Researcher: The target is a bacterial BrnT family toxin: MHTIHNVAYVFSDAYSLTLFDEEHSDDEDRWILLGKSLNEVILVVVHTFRDKDGIEIVRIISARNATKKEQKIYNERCPL

The starting minibinder has 74 residues: ESYAERFERLLREAMDFGKVEVEIAPLPGEPGIYTVFIYARSKDPGSKEALVIRMVVPEEDLEAVRRVARRLLQ

Here is the predicted structure of the unmutated complex.
């Protein structure tokens, strides 16, 4: 299960991968993030992002567990 | 706009979005600097959306920020 704190920890992950979701970014920029959660589960998080006057505002739209292929992609970035 | 005024504005926005929690933690590697997190889970039925707001606050403004949080979240 994905608590807000568990999901939000992904944004603190220095080894996360982000991808701009151009298809859904008409009104606001939408991103897809692959990162490690607080309980060590690799998640795929769909979110928006704004940075205004040194304030970061993130709206989390959805979060799911990464597939095994996605986990492999993440693990290849993370130092041992 | 002061850090406390900005925090209050953002906290009220988050409270309109949904159920709110506030977390304050030192910014790693930056003495006298804190990160203030506002977490909100959507109040809309069936929505799984959440809001995370992060602002950096110097130590000297932190008590004013805490005072706003206590006032609004009581």
């Amino acid at each position: 299960m994905h608590t807000i704190h568990n999901v939000a920890y992904v944004f603190s992950d220095a080894y996360s991968l982000t991808l701009f979701d151009e298809e859904h970014s008409d009104d606001e920029d939408r991103w897809i993030l692959l990162g490690k959660s607080l309980n060590e589960v690799i998640l795929v998080v769909v979110h928006t992002f704004r940075d205004k006057d040194g304030i970061e505002i993130v709206r989390i739209i959805s979060a799911r567990n990464a597939t095994k292929k996605e986990q492999k992609i993440y693990n290849e970035r993370c130092p041992l | 706009e002061s850090y406390a005024e900005r925090f209050e504005r953002l906290l009220r926005e988050a409270m309109d979005f949904g159920k709110v929690e506030v977390e304050i933690a030192p910014l790693p590697g930056e003495p006298g600097i804190y990160t203030v997190f506002i977490y909100a889970r959507s109040k809309d039925p069936g929505s799984k959306e959440a809001l995370v707001i992060r602002m950096v606050v110097p130590e000297e403004d932190l008590e004013a920020v805490r005072r706003v949080a206590r006032r609004l979240l009581q």

Where do they meet?

Modeller: The binder's third strand pairs with a target strand, binder A50, V52 and R54 making backbone hydrogen bonds to target I60, V58 and E56. The binder's sheet also meets the target helix carrying I4 and H5, and its first helix rests on target I55. All structures and binding effects here are computed estimates, not measurements.

Researcher: The first candidate carries F37T, R54F and V56P. Binder F37, in the second strand, has no steady contact, R54 forms a salt bridge with target E56, and V56 grazes target G54. Would you expect a destabilised complex?

Modeller: No, it is likely much more stable, and this becomes the parent sequence. F54 keeps the backbone bond and lies against target F11 and E56, while P56 settles on target G54 and I55. Added nonpolar packing plausibly outweighs the lost salt bridge, though no mutation is isolated.

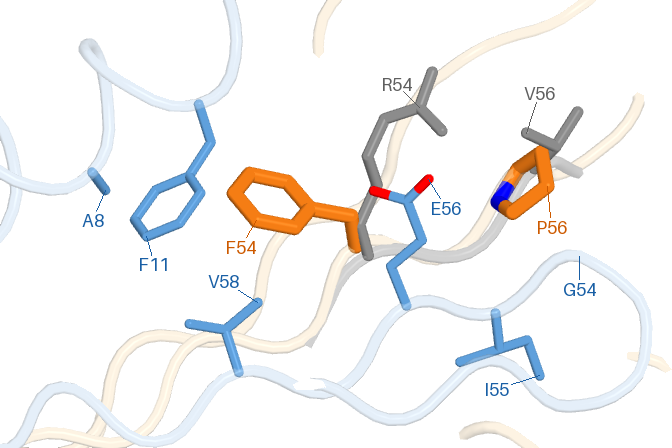
R54F and V56P near target F11, G54, I55 and E56, with old side chains gray, new ones orange and target residues blue. Only one of the repeated predictions is pictured each time, with dashes for its possible hydrogen bonds; the discussion ignores those that don't recur across predictions.

Researcher: In the third strand, L51 touches target R59, I53 target I57, and F54 target F11 and E56. Would swapping to L51A, I53E and F54I improve our hit?

Modeller: No, a large setback is predicted, with no reliable bound arrangement. Trimming two side chains and placing a charge beside an isoleucine may undermine hydrophobic packing.

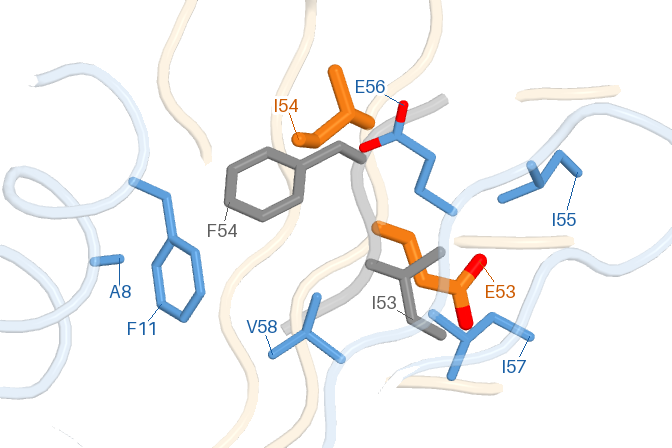
F54I and I53E near target F11, E56 and I57.

Researcher: Helix residue L10 rests on target I55, first-strand E21 hydrogen-bonds to target H5, and L51 meets target R59. Does a candidate with L10H, E21N and L51V lose affinity?

Modeller: Yes, predicted affinity falls. V51 still reaches target R59, but H10 only brushes target I55 and I57, and N21 loses the hydrogen bond. Binder F54 also leaves target F11, so several losses may add up.

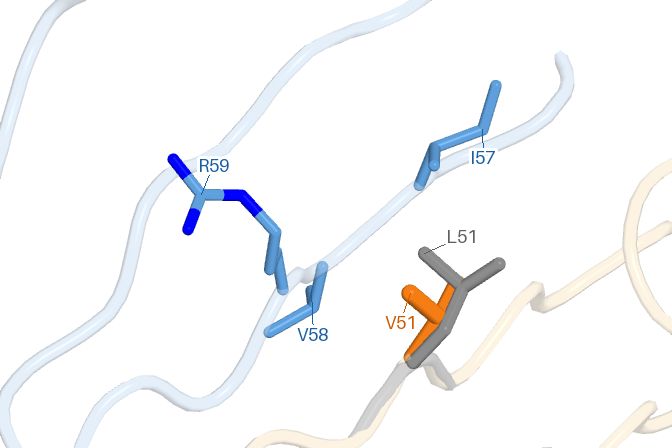
L51V near target I57 and R59.

Researcher: Loop residue E49 pairs with target R59 and touches target I61, while L10 and F54 cover target I55 and F11. Do L10A, E49D and F54R hold the target more firmly?

Modeller: No, less firmly in the prediction. D49 and R54 form salt bridges with target R59 and E56, but packing on target I55, I61 and F11 fades. Charge pairing seems a poor substitute for it.

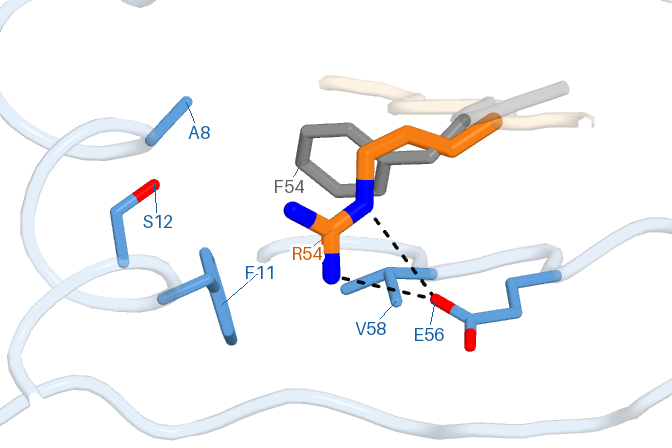
F54R near target F11 and E56.

Researcher: Take L10P, E49Q and A50T, where the old side chains meet target I55, R59 with I61, and I4, respectively. Do they improve or spoil binding?

Modeller: Seemingly neither, as modelled, so the parent sequence stays. All three keep their partners, with Q49 now hydrogen-bonding to target R59. Binder P56 loses its packing, perhaps offset by new contacts from the binder's first helix.

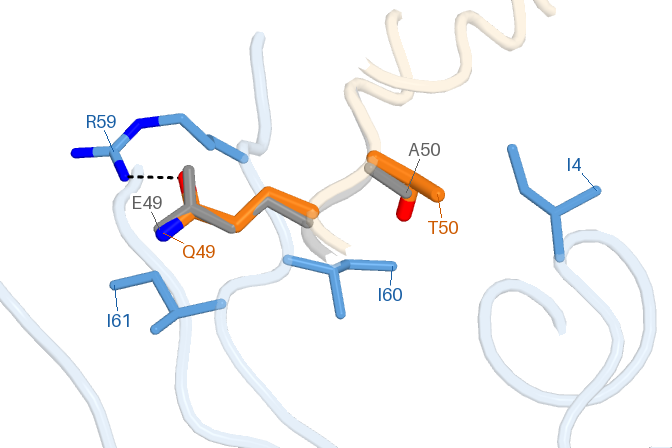
A50T and E49Q near target I4, R59 and I61.

Researcher: Second-strand A40 grazes target I4, loop residue K48 has no steady partner, and V52 sits against target I4 and A8. Can I order A40I, K48V and V52H without losing binding?

Modeller: No, predicted binding drops sharply, and the binder's placement is uncertain. Histidine may be too large and polar for valine's niche.

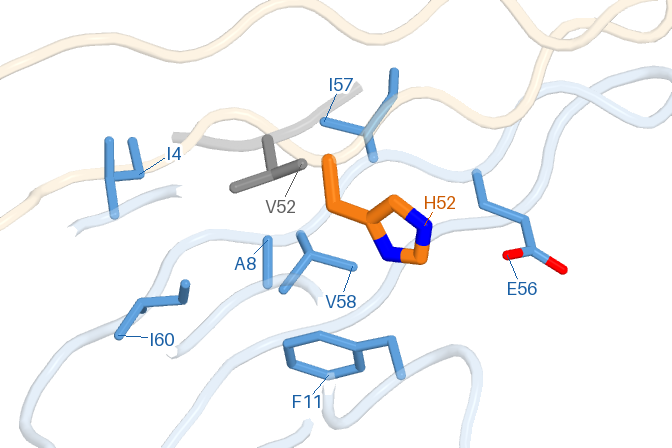
V52H laid onto the parent's pose, near target I4, A8 and V58.

Researcher: Would K48L, L51F and P56H destabilise the complex? K48 is free of the target, L51 lies along target R59, and P56 covers target G54 and I55.

Modeller: Yes, likely severely. No dependable pose emerges, so crowding of the paired strands by the larger rings is only a guess.

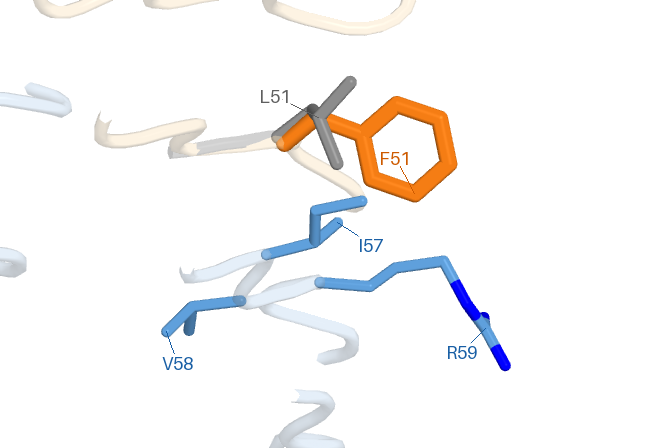
L51F near target I57 and R59.

Researcher: E21N, K48M and I53Y alter the partner of target H5, that free lysine, and the partner of target I57. Would this candidate improve our hit?

Modeller: No, it is a major predicted setback, without a trustworthy structure. Tyrosine may fit poorly against target I57, and N21 may again lose the hydrogen bond.

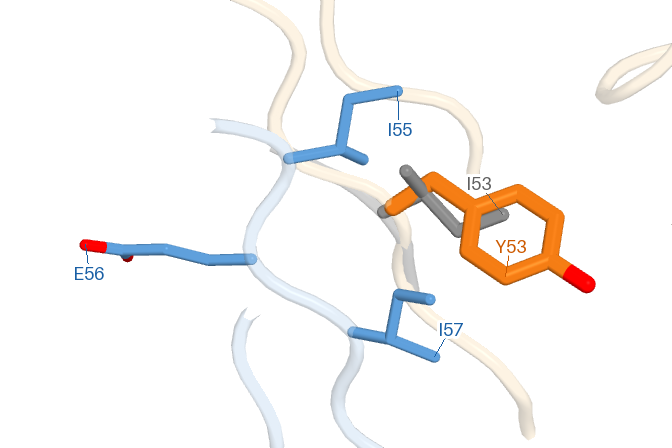
I53Y near target I55 and I57.

Researcher: In the first helix, R6 leans on target I55 and R9 has no steady contact; first-strand E23 skims target H5. Do R6V, R9L and E23T cost affinity?

Modeller: No, predicted affinity rises, and this becomes the parent sequence. V6 only grazes target I55, and L9 and T23 make no lasting contact, so the contacts don't explain the gain.

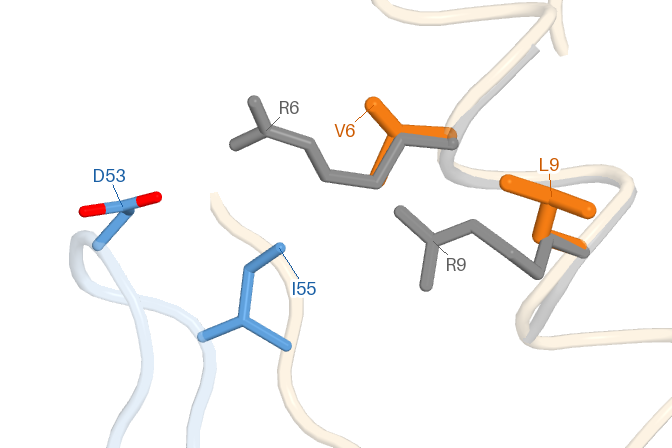
R6V and R9L near target D53 and I55.

Researcher: Second-strand Y39 spans target I4, H5 and A8, while A40 brushes target I4 and A50 presses against it. Do Y39I, A40L and A50L give a firmer hold?

Modeller: No, the modelled hold is far weaker. I39 reaches only target I4. L50 adds packing on target I60, but binder V52 loses target I4, and binder E13 loses a salt bridge to target R50. Poorer coverage of the target helix is a plausible cause.

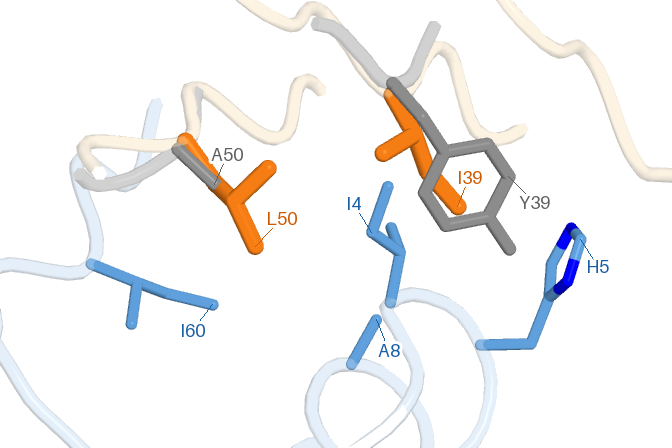
A50L and Y39I near target I4, H5, A8 and I60.

Researcher: L10 touches target I55, F17 in the same helix skims target R59, and A50 meets target I4. Do L10F, F17W and A50L improve or spoil binding?

Modeller: They are expected to spoil it. Each larger residue gains packing, yet binder V52 and E13 lose the same contacts again. Both A50L candidates share this pattern, suggesting leucine shifts the fit.

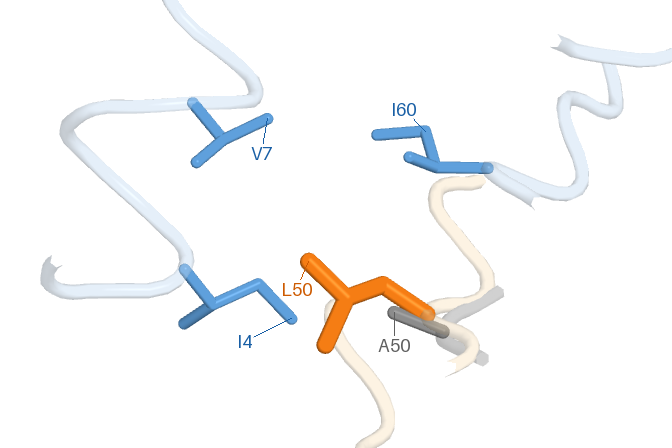
A50L near target I4, V7 and I60.

Researcher: Can I safely order E21Y, Y39H and V52S? The old residues together grip target I4, H5 and A8.

Modeller: No, computed binding falls steeply. Y21 contacts target I4 and H5, but H39 retains only target I4, and S52 just its backbone bond. The new ring apparently cannot replace the lost hydrophobic cover.

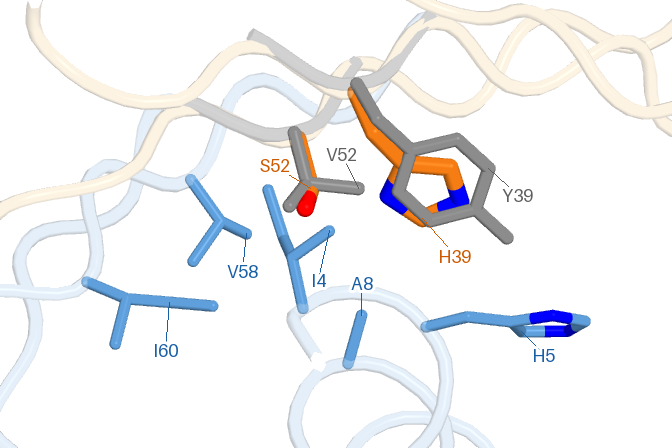
V52S and Y39H near target I4, H5 and A8.

Researcher: L9 and first-strand V20 have no steady partners, and E49 engages target R59 and I61. Would L9R, V20A and E49D destabilise the complex?

Modeller: No, stability likely stays about the same, and the parent sequence is kept. D49 holds its salt bridge but leaves target I61, and binder E13 and L51 lose their contacts. These contacts, and leucine at binder position 9, seem dispensable here.

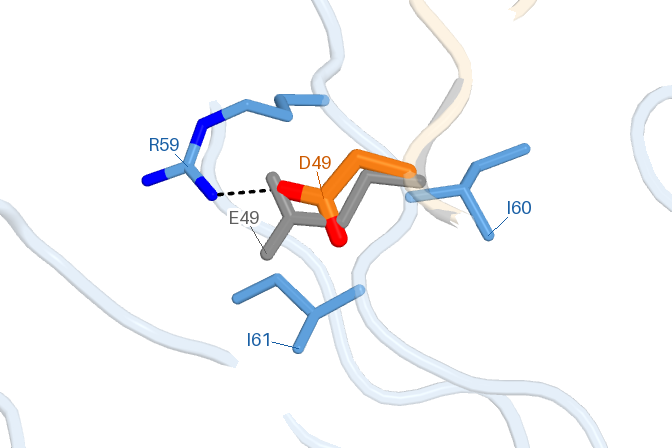
E49D near target R59 and I61.

Researcher: E21 bonds to target H5, M55 touches target I55, and P56 meets target G54 and I55. Would switching to E21T, M55V and P56Q be an improvement?

Modeller: No, a large setback is expected. V55 keeps its contact, but T21 hardly reaches target H5 and Q56 disengages, probably loosening two separate parts of the interface.

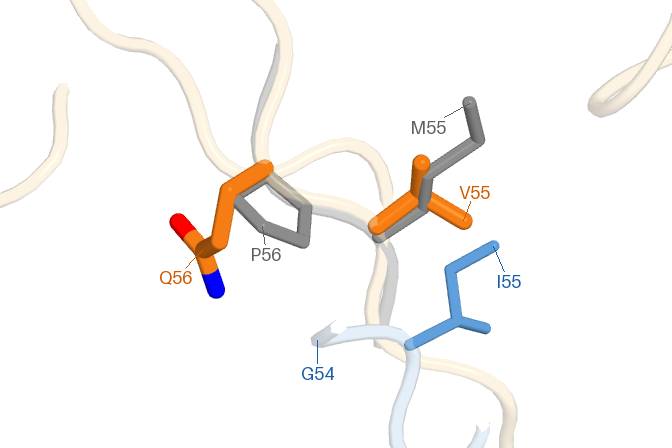
P56Q and M55V near target G54 and I55.

Researcher: Do E21D, Y39H and E49M lose affinity? E21 and Y39 face the target helix, and E49 pairs with target R59.

Modeller: Yes, much predicted affinity is lost. D21 still bonds to target H5, but H39 misses target A8, and M49 touches target R59 and I61 without a salt bridge. Since Q49 is tolerated without a charge, suspicion falls more on Y39H.

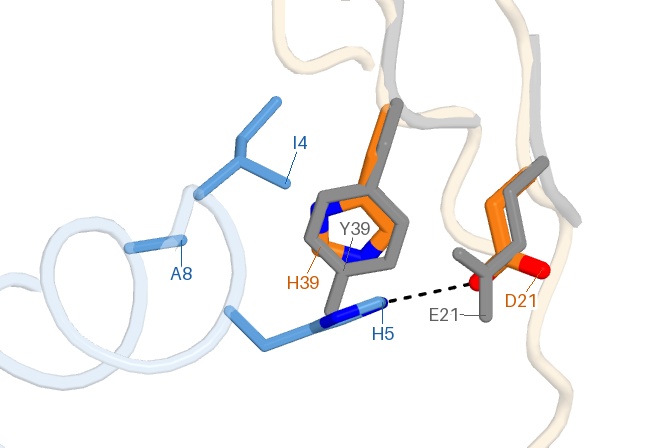
Y39H and E21D near target I4, H5 and A8.

Researcher: A40 and R41 lightly touch target I4, and I53 lies on target I57. Is the target held more firmly with A40R, R41Y and I53L?

Modeller: No, far less firmly by prediction, with no clear docking. Arginine may not fit alanine's space, or leucine may suit the strand less than beta-branched isoleucine.

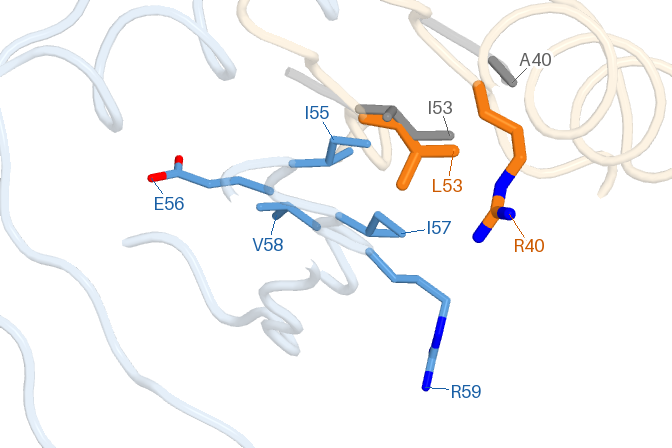
I53L and A40R laid onto the parent's pose, with target I55, I57 and R59.

Researcher: Y39 covers the target helix, and A40 and R41 skim target I4. Do Y39Q, A40W and R41M help or harm?

Modeller: They are predicted to harm binding greatly, leaving no convincing pose. Losing the tyrosine ring while adding bulk next door may disrupt this strand.

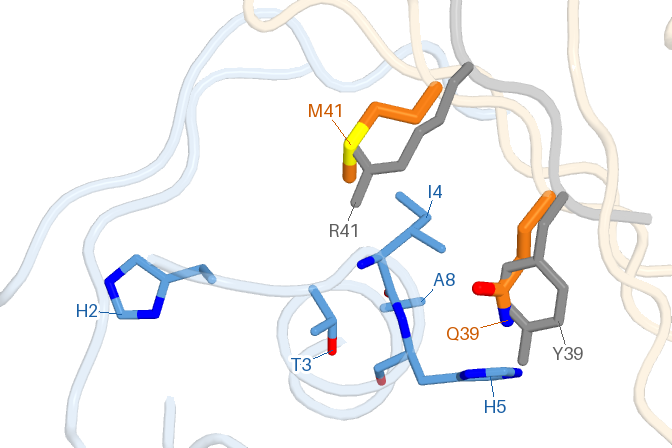
Y39Q and R41M near target I4, H5 and A8.

Researcher: A40 brushes target I4, E49 pairs with target R59, and F54 meets target F11 and E56. Can I order A40D, E49D and F54W without worry?

Modeller: No, expect much weaker binding; the placement is unresolved. E49D is tolerated elsewhere, so the charge at 40 or the oversized ring at 54 seems likelier to blame.

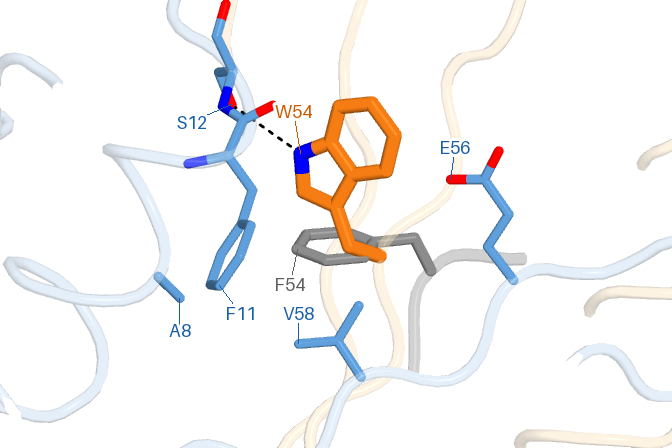
F54W near target F11 and E56.

Researcher: Would Y39F, F54G and P56F destabilise the complex? The old residues cover the target's I4, H5 and A8, its F11 and E56, and its G54 and I55, respectively.

Modeller: Yes, likely by a wide margin, with no reliable structure to inspect. Glycine removes a packing ring and favors strands poorly, which could suffice, so the tyrosine hydroxyl's value remains unknown.

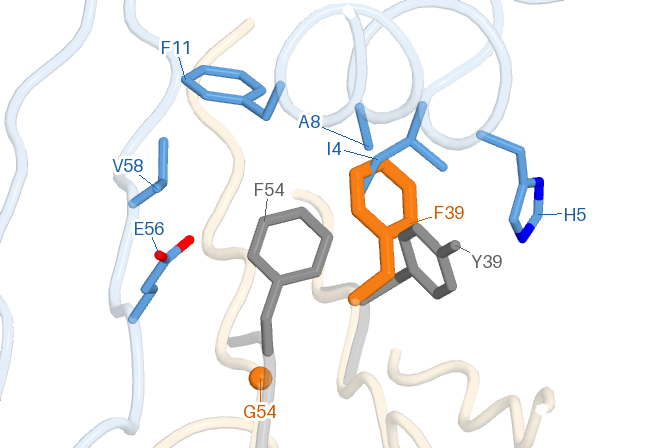
F54G and Y39F laid onto the parent's pose, near target I4, H5, F11 and E56.

Researcher: Which design is best overall?

Modeller: The one carrying R6V, R9L, E23T, F37T, R54F and V56P, predicted to bind far better than the start, with a confidently modelled interface: ESYAEVFELLLREAMDFGKVEVTIAPLPGEPGIYTVTIYARSKDPGSKEALVIFMPVPEEDLEAVRRVARRLLQ

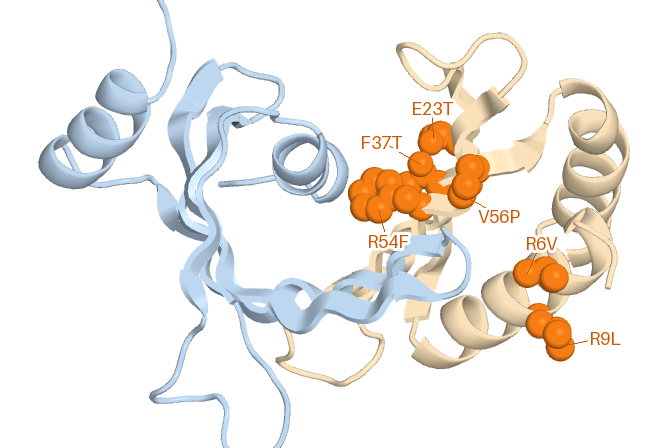
The final complex, target pale blue and binder pale orange, with side chains changed from the start as orange spheres.

Researcher: What does this target want from a binder?

Modeller: The predictions favor a strand paired through binder positions 50, 52 and 54 and lined with nonpolar side chains: small alanine at 50, though threonine is tolerated, valine at 52 against target I4 and A8, isoleucine at 53 on target I57, phenylalanine at 54 against target F11, and proline at 56. They also favor binder Y39 across the target helix, E21 bonding to target H5, and L10 and M55 covering target I55. Binder position 49 accepts several polar partners for target R59.

Candidates with bulk at 40 or 50, polar residues at 52 or 53, or replacements for Y39 or F54 all fare worse in the predictions. Those are the changes to avoid, though each comes with other mutations, so individual blame remains an inference.